Minibinder variants against a recombinase domain-containing protein

Target, a recombinase domain-containing protein from Pseudomonadaceae: MPHTEKTASEFMESDNGSYARLADHLNKYAPRSDGSRWTKDAVYHFCRTHSIQSKRRCKNQPGVGIRQRANTRKQIIAASIEALTASGRTITDIAPFSLKEITQLSGAPYINVKNNWPQLENELLILAGLPPKPRILTIIEDDE

Starting binder: HEIPEDMLTQEQLLLRMKELVERYLAPAKAQRVYRDAILIYLKNDDMSPREAMELTRRAVAAAQ

The predicted pose of the binder on its target:
């Protein structure tokens, strides 16, 4: 592992782990070899490339709730596909989708599946080769 | 049709990836390439929509 990756990972595990603060930290302790400065955008991309996640509380960042729910849906879908593959089935084989069946397949908590169901159902439909249901008056986020 | 890749919802991303593989590859190959790209995206919580589209474009190019 390169020194920079380890340094960034350790920093982002702390409560002080923001991308702006990481940039300042890396400019001091792991400067770029070409002399350019780490920017907030550069460290964001670096963390994404190396799968480095911030442990900082997400409540104070705009849009984090939307990203967290999308990651939750990713996990539910991946676990469901894994379970289906283990039994020799595909996502197409279980359409139309039910909340109960996806909960059982994924092993995810019921409330996580329920809270994500409108968007999760459409993502499953697309993966099964079916048209997504139209959404009217979609509330994107109000917990910011 | 001009939504930037960083602005895609997950639903829009999955559809855009499917459209991309189907546009450039024969049906059976498109299905395999899409499935493989989708699994990589789903297993990587931190992959952005832009990165998923880049992955898909590279997979399509390699399959041609």
């Amino acid at each position: 592992m390169p020194h920079t990756e380890k340094t960034a990972s350790e920093f982002m595990e702390s409560d002080n782990g923001s991308y702006a603060r990481l940039a300042d930290h890396l400019n001091k302790y792991a400067p770029r070899s070409d002399g350019s400065r780490w920017t907030k955008d550069a460290v964001y991309h670096f963390c994404r490339t190396h799968s480095i996640q911030s442990k900082r509380r997400c409540k104070n960042q705009p849009g984090v709730g939307i990203r967290q729910r999308a990651n939750t849906r990713k996990q539910i879908i991946a676990a469901s596909i894994e379970a289906l593959t283990a039994s020799g089935r595909t996502i197409t084989d279980i359409a139309p989708f039910s909340l109960k069946e996806i909960t059982q397949l994924s092993g995810a908590p019921y409330i996580n599946v329920k809270n994500n169901w409108p968007q999760l159902e459409n993502e499953l439909l697309i993966l099964a080769g079916l048209p997504p249901k139209p959404r009217i008056l979609t509330i994107i986020e109000d917990d910011e | 049709h001009e939504i930037p890749e960083d602005m895609l919802t997950q639903e829009q991303l999955l559809l855009r990836m499917k459209e991309l593989v189907e546009r450039y590859l024969a049906p059976a190959k498109a299905q395999r390439v899409y499935r493989d790209a989708i699994l990589i995206y789903l297993k990587n919580d931190d992959m952005s929509p832009r990165e998923a589209m880049e992955l898909t474009r590279r997979a399509v190019a390699a399959a041609q």

The structures and binding effects described here were all predicted by computation, not measured.

1. The starting binder, as the running best, received three mutations: K to S at position 18, Y to S at 41 and D to S at 46. Y41, in helix 2, had rested against target K74 and hydrogen-bonded to it through the backbone. K18 had only grazed target I126 and G129, and D46 target K74. With these serines included, the binder was predicted to underperform the running best by far. No reliable bound position emerged. Losing the tyrosine ring may have mattered, but the mutations were not separated.

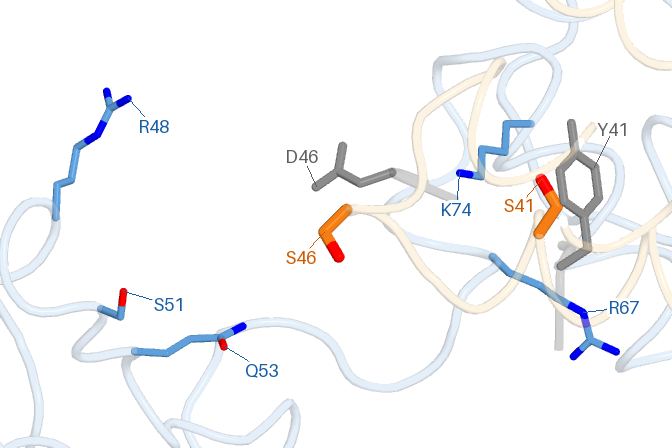
D to S at 46 and Y to S at 41 near target R67 and K74, with old side chains gray, new ones orange and target residues blue. These views use one predicted model apiece and draw its polar contacts as dashes; the text counts only contacts that most of the models share.

2. The mutations were Y to I at position 34, Y to R at 41 and D to H at 45. Y34 had brushed target I126 and L127, while Y41 and the backbone of loop residue D45 had engaged target K74. Carrying these changes, the modelled complex appeared far less stable than the running best. The binder could not be placed with confidence. Repulsion between the new arginine and target K74 was one possible cause.

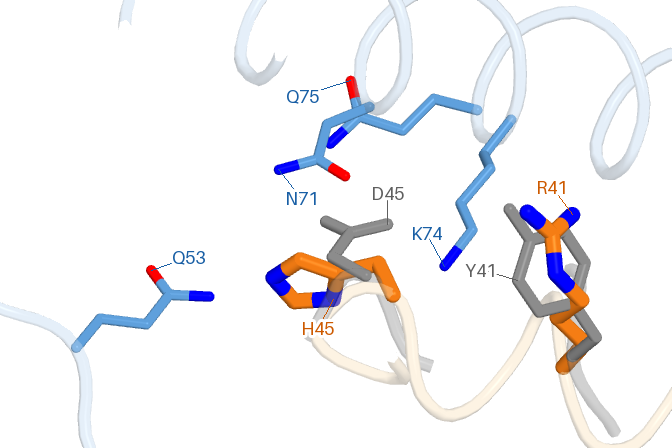
D to H at 45 and Y to R at 41, laid onto the earlier pose near target N71, K74 and Q75.

3. Y to F at position 34 removed the hydroxyl from the helix 2 ring that had skimmed target I126 and L127. The predicted affinity roughly equalled that of the running best, which was retained. The binder shifted, and F34 settled against target L127. The hydroxyl seemed to contribute little here.

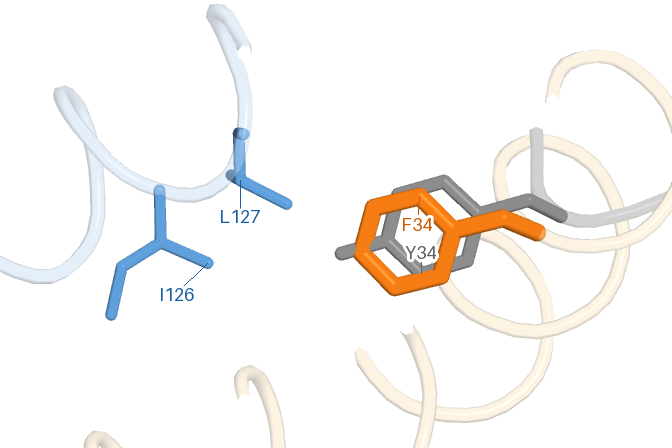
Y to F at 34 beside target I126 and L127.

4. L to N at position 14 replaced a helix 1 side chain that had lain against target E123 and L127. As long as this mutation was included, the binder was expected to fall far behind the running best. No dependable pose was found. Asparagine is close to leucine in size but polar, and burying an amide without hydrogen-bond partners is costly, so this spot probably needed a nonpolar side chain.

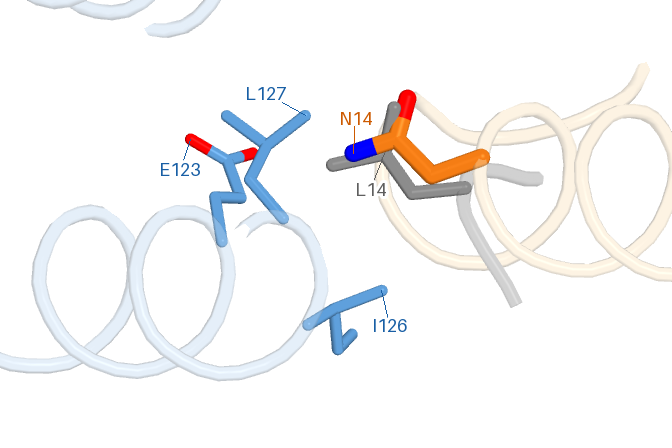
L to N at 14 near target E123, I126 and L127.

5. K to H at position 18 changed the helix 1 residue that had just reached target I126 and G129. With histidine there, the computed complex appeared about as stable as the running best, and the mutation was not kept. H18 made the same faint contacts. The pose shifted and binder K43 gained a salt bridge to target E82, without evident net benefit.

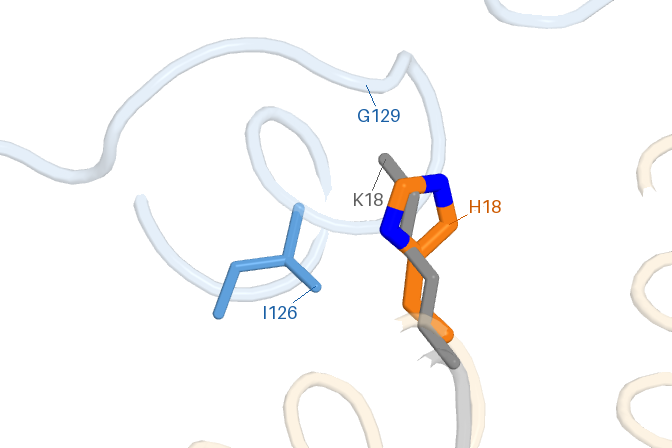
K to H at 18 near target I126 and G129.

6. K to R at position 18 replaced the same lysine, at the edge of target I126 and G129. The predicted affinity conferred by arginine exceeded that of the running best, and this variant took its place. In a shifted pose, R18 lay against target I126 and G129 and hydrogen-bonded to the backbone of I126 and L130. Since the charge was unchanged, the gain likely came from arginine's longer reach and multiple hydrogen-bond donors, which suit the exposed carbonyls where a target helix turns into a loop.

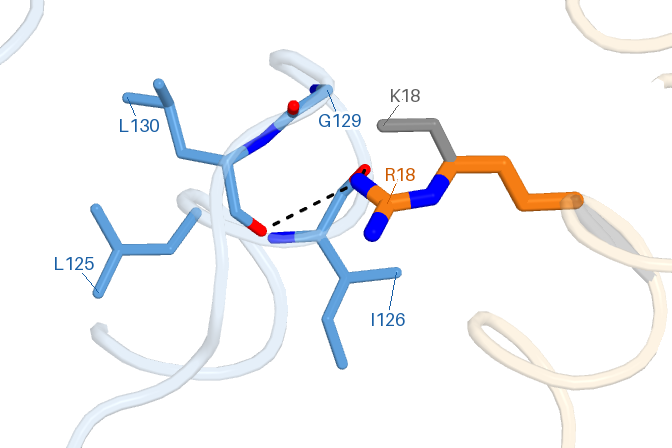
K to R at 18 near target I126, G129 and L130, with the old binder laid onto the new pose.

7. The R18 design received Q to M at position 10, Q to E at 12 and D to P at 45. Q10, in helix 1, had hydrogen-bonded to target E123 and the backbone of A70. Q12 had no lasting contact, and D45 had leaned on target N71. With these mutations included, the binder was predicted to underperform the running best. M10 lay against target K74 and E123, P45 grazed N71 and K74, and binder R18 lost its packing against target I126. Methionine's inability to replace the glutamine hydrogen bonds was a plausible cause, though not isolated.

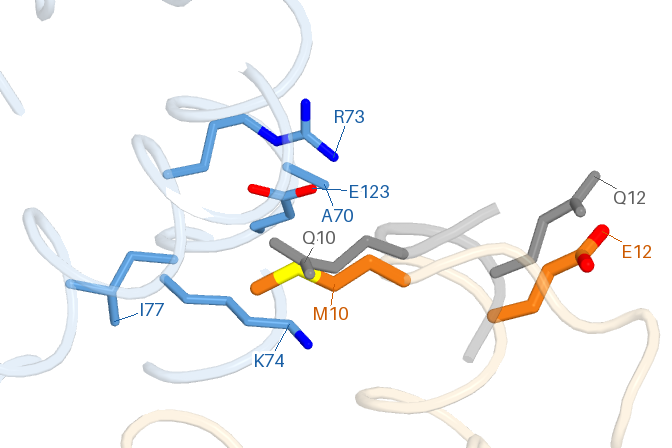
Q to M at 10 and Q to E at 12, with target A70, K74 and E123.

8. Y to L at position 34 replaced a ring that, in the running best, rested on target L127. Carrying leucine, the modelled complex appeared less stable than the running best. L34 made no persistent contact, and binder L14 also lost touch with target L127. Since phenylalanine had been tolerated earlier, the reach of an aromatic ring seemed useful for covering this hydrophobic patch.

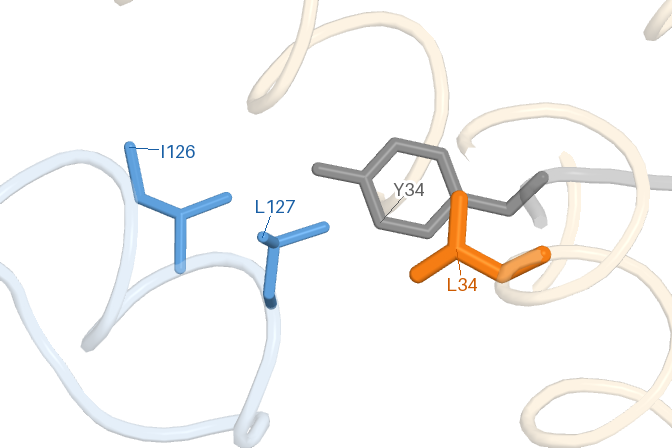
Y to L at 34 beside target I126 and L127.

9. Y to L at position 34 was combined with E to P at 2 and R to I at 35. Of the old residues, only Y34 had steadily touched the target, at L127. The computed affinity about matched that of the running best, which stayed in place. L34 again lacked a steady contact, but in the shifted pose I35 met target L127, binder Q31 hydrogen-bonded to that residue's backbone, and binder L39 reached target A78. Relative to trial 8, the added pair appeared to offset the lost ring, more plausibly through I35, since P2 had no steady contact.

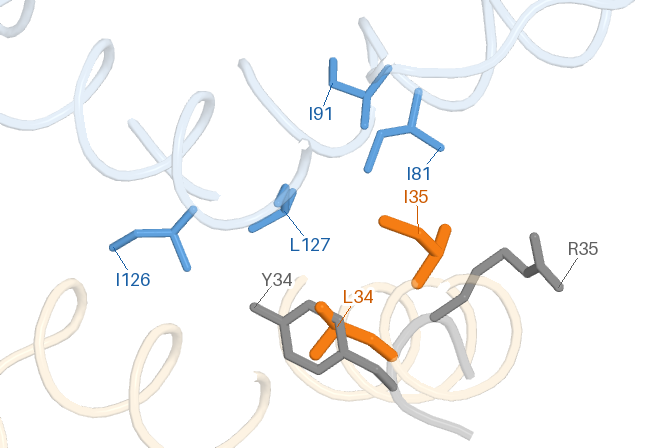
R to I at 35 and Y to L at 34 near target I81, I91, I126 and L127.

10. L to F at position 15 enlarged a helix 1 residue that had sat against target I126. With phenylalanine included, the binder was expected to track the running best closely, and the mutation was not carried forward. F15 kept the contact. Binder R18 gained a hydrogen bond to the backbone of target L127 but stopped packing against I126. Either hydrophobic side chain seemed adequate at 15.

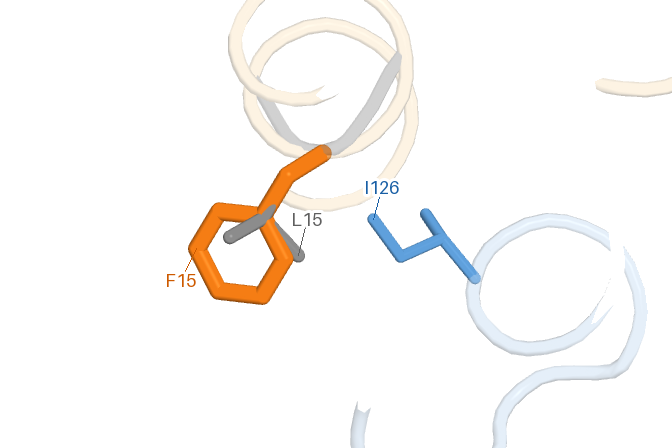
L to F at 15 beside target I126, with the old binder laid onto the new pose.

11. The mutations were L to R at position 15, Y to E at 34 and Y to A at 41. The old residues had covered target I126, L127 and K74, respectively. Carrying all three, the predicted complex appeared far less stable than the running best. No trustworthy pose resulted. Placing charges beside hydrophobic target residues and removing the ring at 41 could each have contributed.

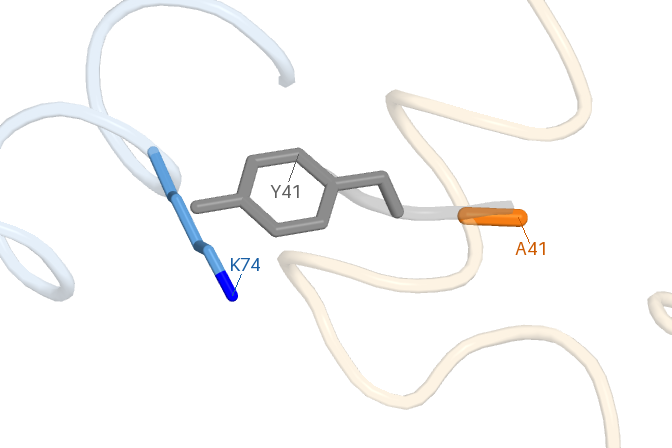
Y to A at 41, laid onto the earlier pose beside target K74.

12. R to M at position 18 replaced the arginine that had hydrogen-bonded to the backbone of target I126 and L130. The predicted affinity conferred by methionine trailed that of the running best by a wide margin. M18 still touched target I126, but the hydrogen bonds and the G129 contact were gone, and binder Q10 lost its bond to target A70 as the pose shifted. This suggested that arginine's polar tip mattered, and that a long side chain alone was insufficient.

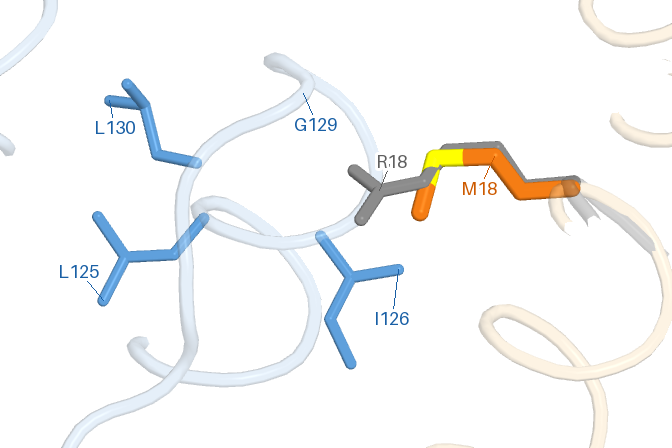
R to M at 18 near target I126, G129 and L130.

13. This trial combined E to L at position 11, R to E at 18 and L to F at 42. E11 had formed a salt bridge with target R135, R18 had held the target backbone at I126 and L130, and L42 had nestled against target K74 and I77. As long as these mutations were included, the binder was predicted to do far worse than the running best. Its placement was uncertain. A lost salt bridge, an acid facing backbone carbonyls and crowding at 42 were all possible causes.

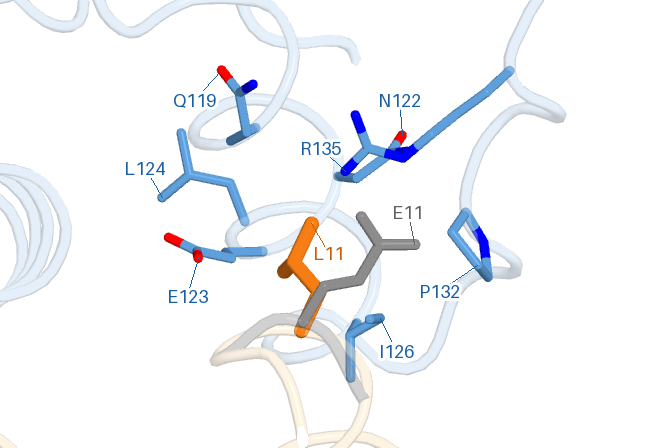
E to L at 11, laid onto the earlier pose near target N122, I126 and R135.

14. E to Y at position 11 changed only the helix 1 glutamate, which had touched target N122 and I126 and paired with R135. With tyrosine there, the modelled complex appeared much less stable than the running best. Y11 kept the packing and also reached target P132, but the salt bridge disappeared, as did the bond from binder Q10 to target A70. Extra surface contact apparently could not replace the charge pair.

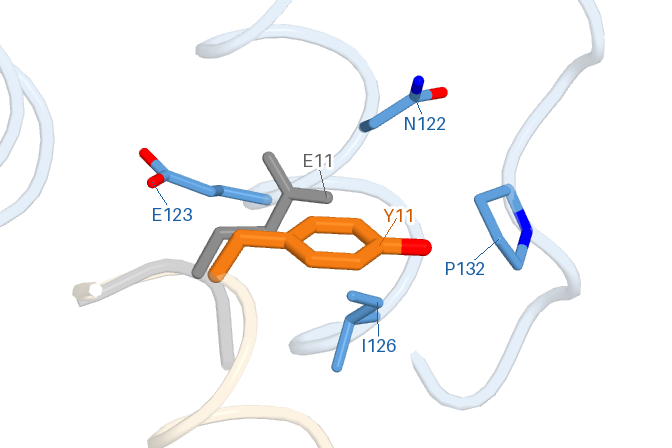
E to Y at 11 near target N122, I126 and P132, with the old binder laid onto the new pose.

15. The mutations were R to I at position 35, I to A at 38 and D to P at 45. R35 had made no lasting contact, I38 had rested on target L127, and D45 on target N71. The computed affinity exceeded that of the running best, and all three were carried forward alongside R18. The pose shifted: I35 covered target L127, while A38 and P45 only grazed the target. Binder Q31 bonded to the backbone of target L127, and binder Y34 and Q10 gained contact with target I126 and K74, respectively, although binder L14 left L127. Moving hydrophobic bulk from 38 to 35 may have seated helix 2 better, but no single mutation could be credited.

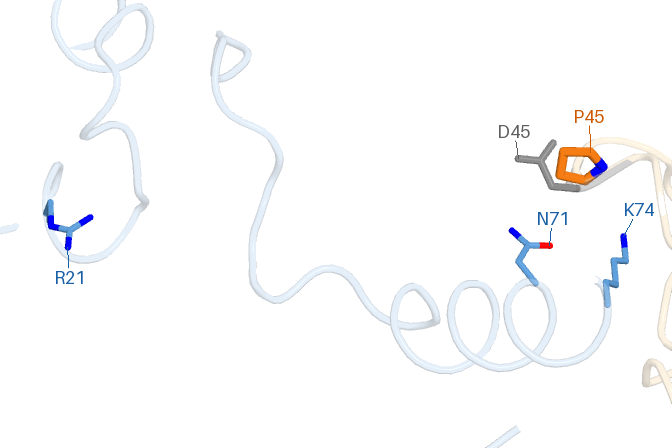
D to P at 45 near target R21, N71 and K74.

16. The new running best received Q to V at position 10, E to Y at 11 and L to I at 14. Q10 had hydrogen-bonded to target E123, E11 had engaged target N122 and R135, and L14 had lain against target E123. With these mutations included, the binder was expected to underperform the running best severely. All three new residues packed against the target, and the Y11 backbone bonded to target E123, but the salt bridge and the old hydrogen bonds at 10 and 11 were lost. Those losses were a likely cause, consistent with trial 14.

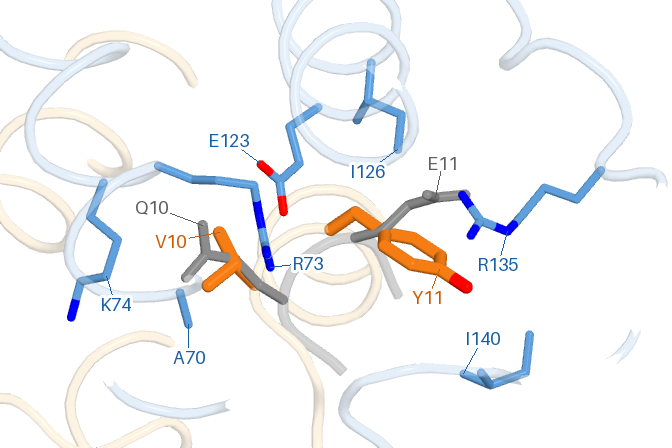
E to Y at 11 and Q to V at 10 near target K74, E123, I126 and R135.

17. Y to E at position 41 replaced the ring that had lain along target K74. Carrying glutamate, the computed complex appeared far less stable than the running best. The binder adopted a different pose, in which E41 had no steady partner. Although an acid might have paired with lysine, this position seemed to need a broad surface against the lysine's hydrocarbon stem.

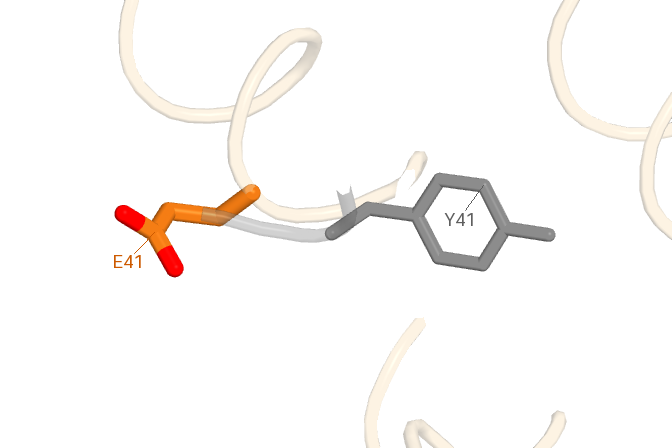
Y to E at 41, with the old binder laid onto the new pose and no target residue close enough to draw.

18. The mutations were T to K at position 9, L to I at 14 and P to I at 45. T9 had no steady contact, L14 had touched target E123, and P45 had skimmed target N71 and K74. The predicted affinity fell far short of that of the running best. K9 stayed free, I45 brushed target K74, and I14 reached target E123, I126 and L127, while binder Y34 lost target I126 in the shifted pose. These contacts did not readily explain so large a drop.

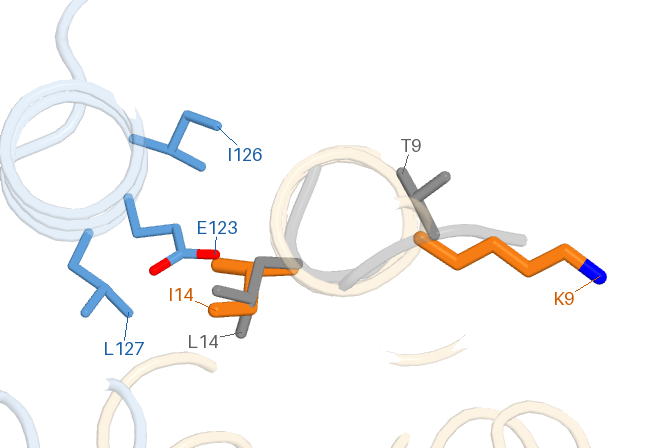
L to I at 14 and T to K at 9, with target E123, I126 and L127 and the old binder laid onto the new pose.

The overall best came from trial 15 and was predicted to bind far better than the start, with a confidently modelled interface. It carried K to R at position 18, R to I at 35, I to A at 38 and D to P at 45.

Final binder: HEIPEDMLTQEQLLLRMRELVERYLAPAKAQRVYIDAALIYLKNPDMSPREAMELTRRAVAAAQ

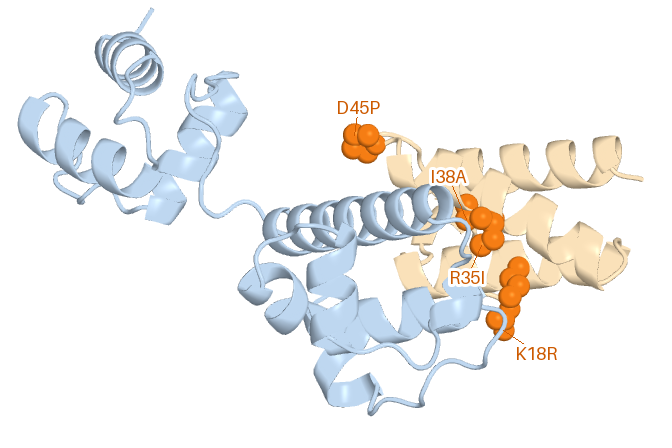
The whole final complex, with the target pale blue, the binder pale orange and side chains that differ from the start as orange spheres.

The predictions favored a binder that covered target I126 and L127 with nonpolar side chains and surrounded them with specific polar contacts. On binder helix 1, that meant glutamate at 11 for target R135, arginine at 18 for the target backbone at I126 and L130, leucine at 14, and leucine or phenylalanine at 15. Glutamine at 10, bonding to target E123, also seemed useful, though it was never changed alone.

On binder helix 2, they favored an aromatic ring at 34, tyrosine at 41 against target K74, and isoleucine at 35 as part of a set with alanine at 38 and proline at loop position 45. Binder L39 and L42 extended the modelled interface over target I77, A78 and I81, and binder K43 paired with target E82. The changes to avoid, by these predictions, were a polar residue at 14, removal of the ring at 41, and trading the charged anchors at 11 and 18 for hydrophobic bulk.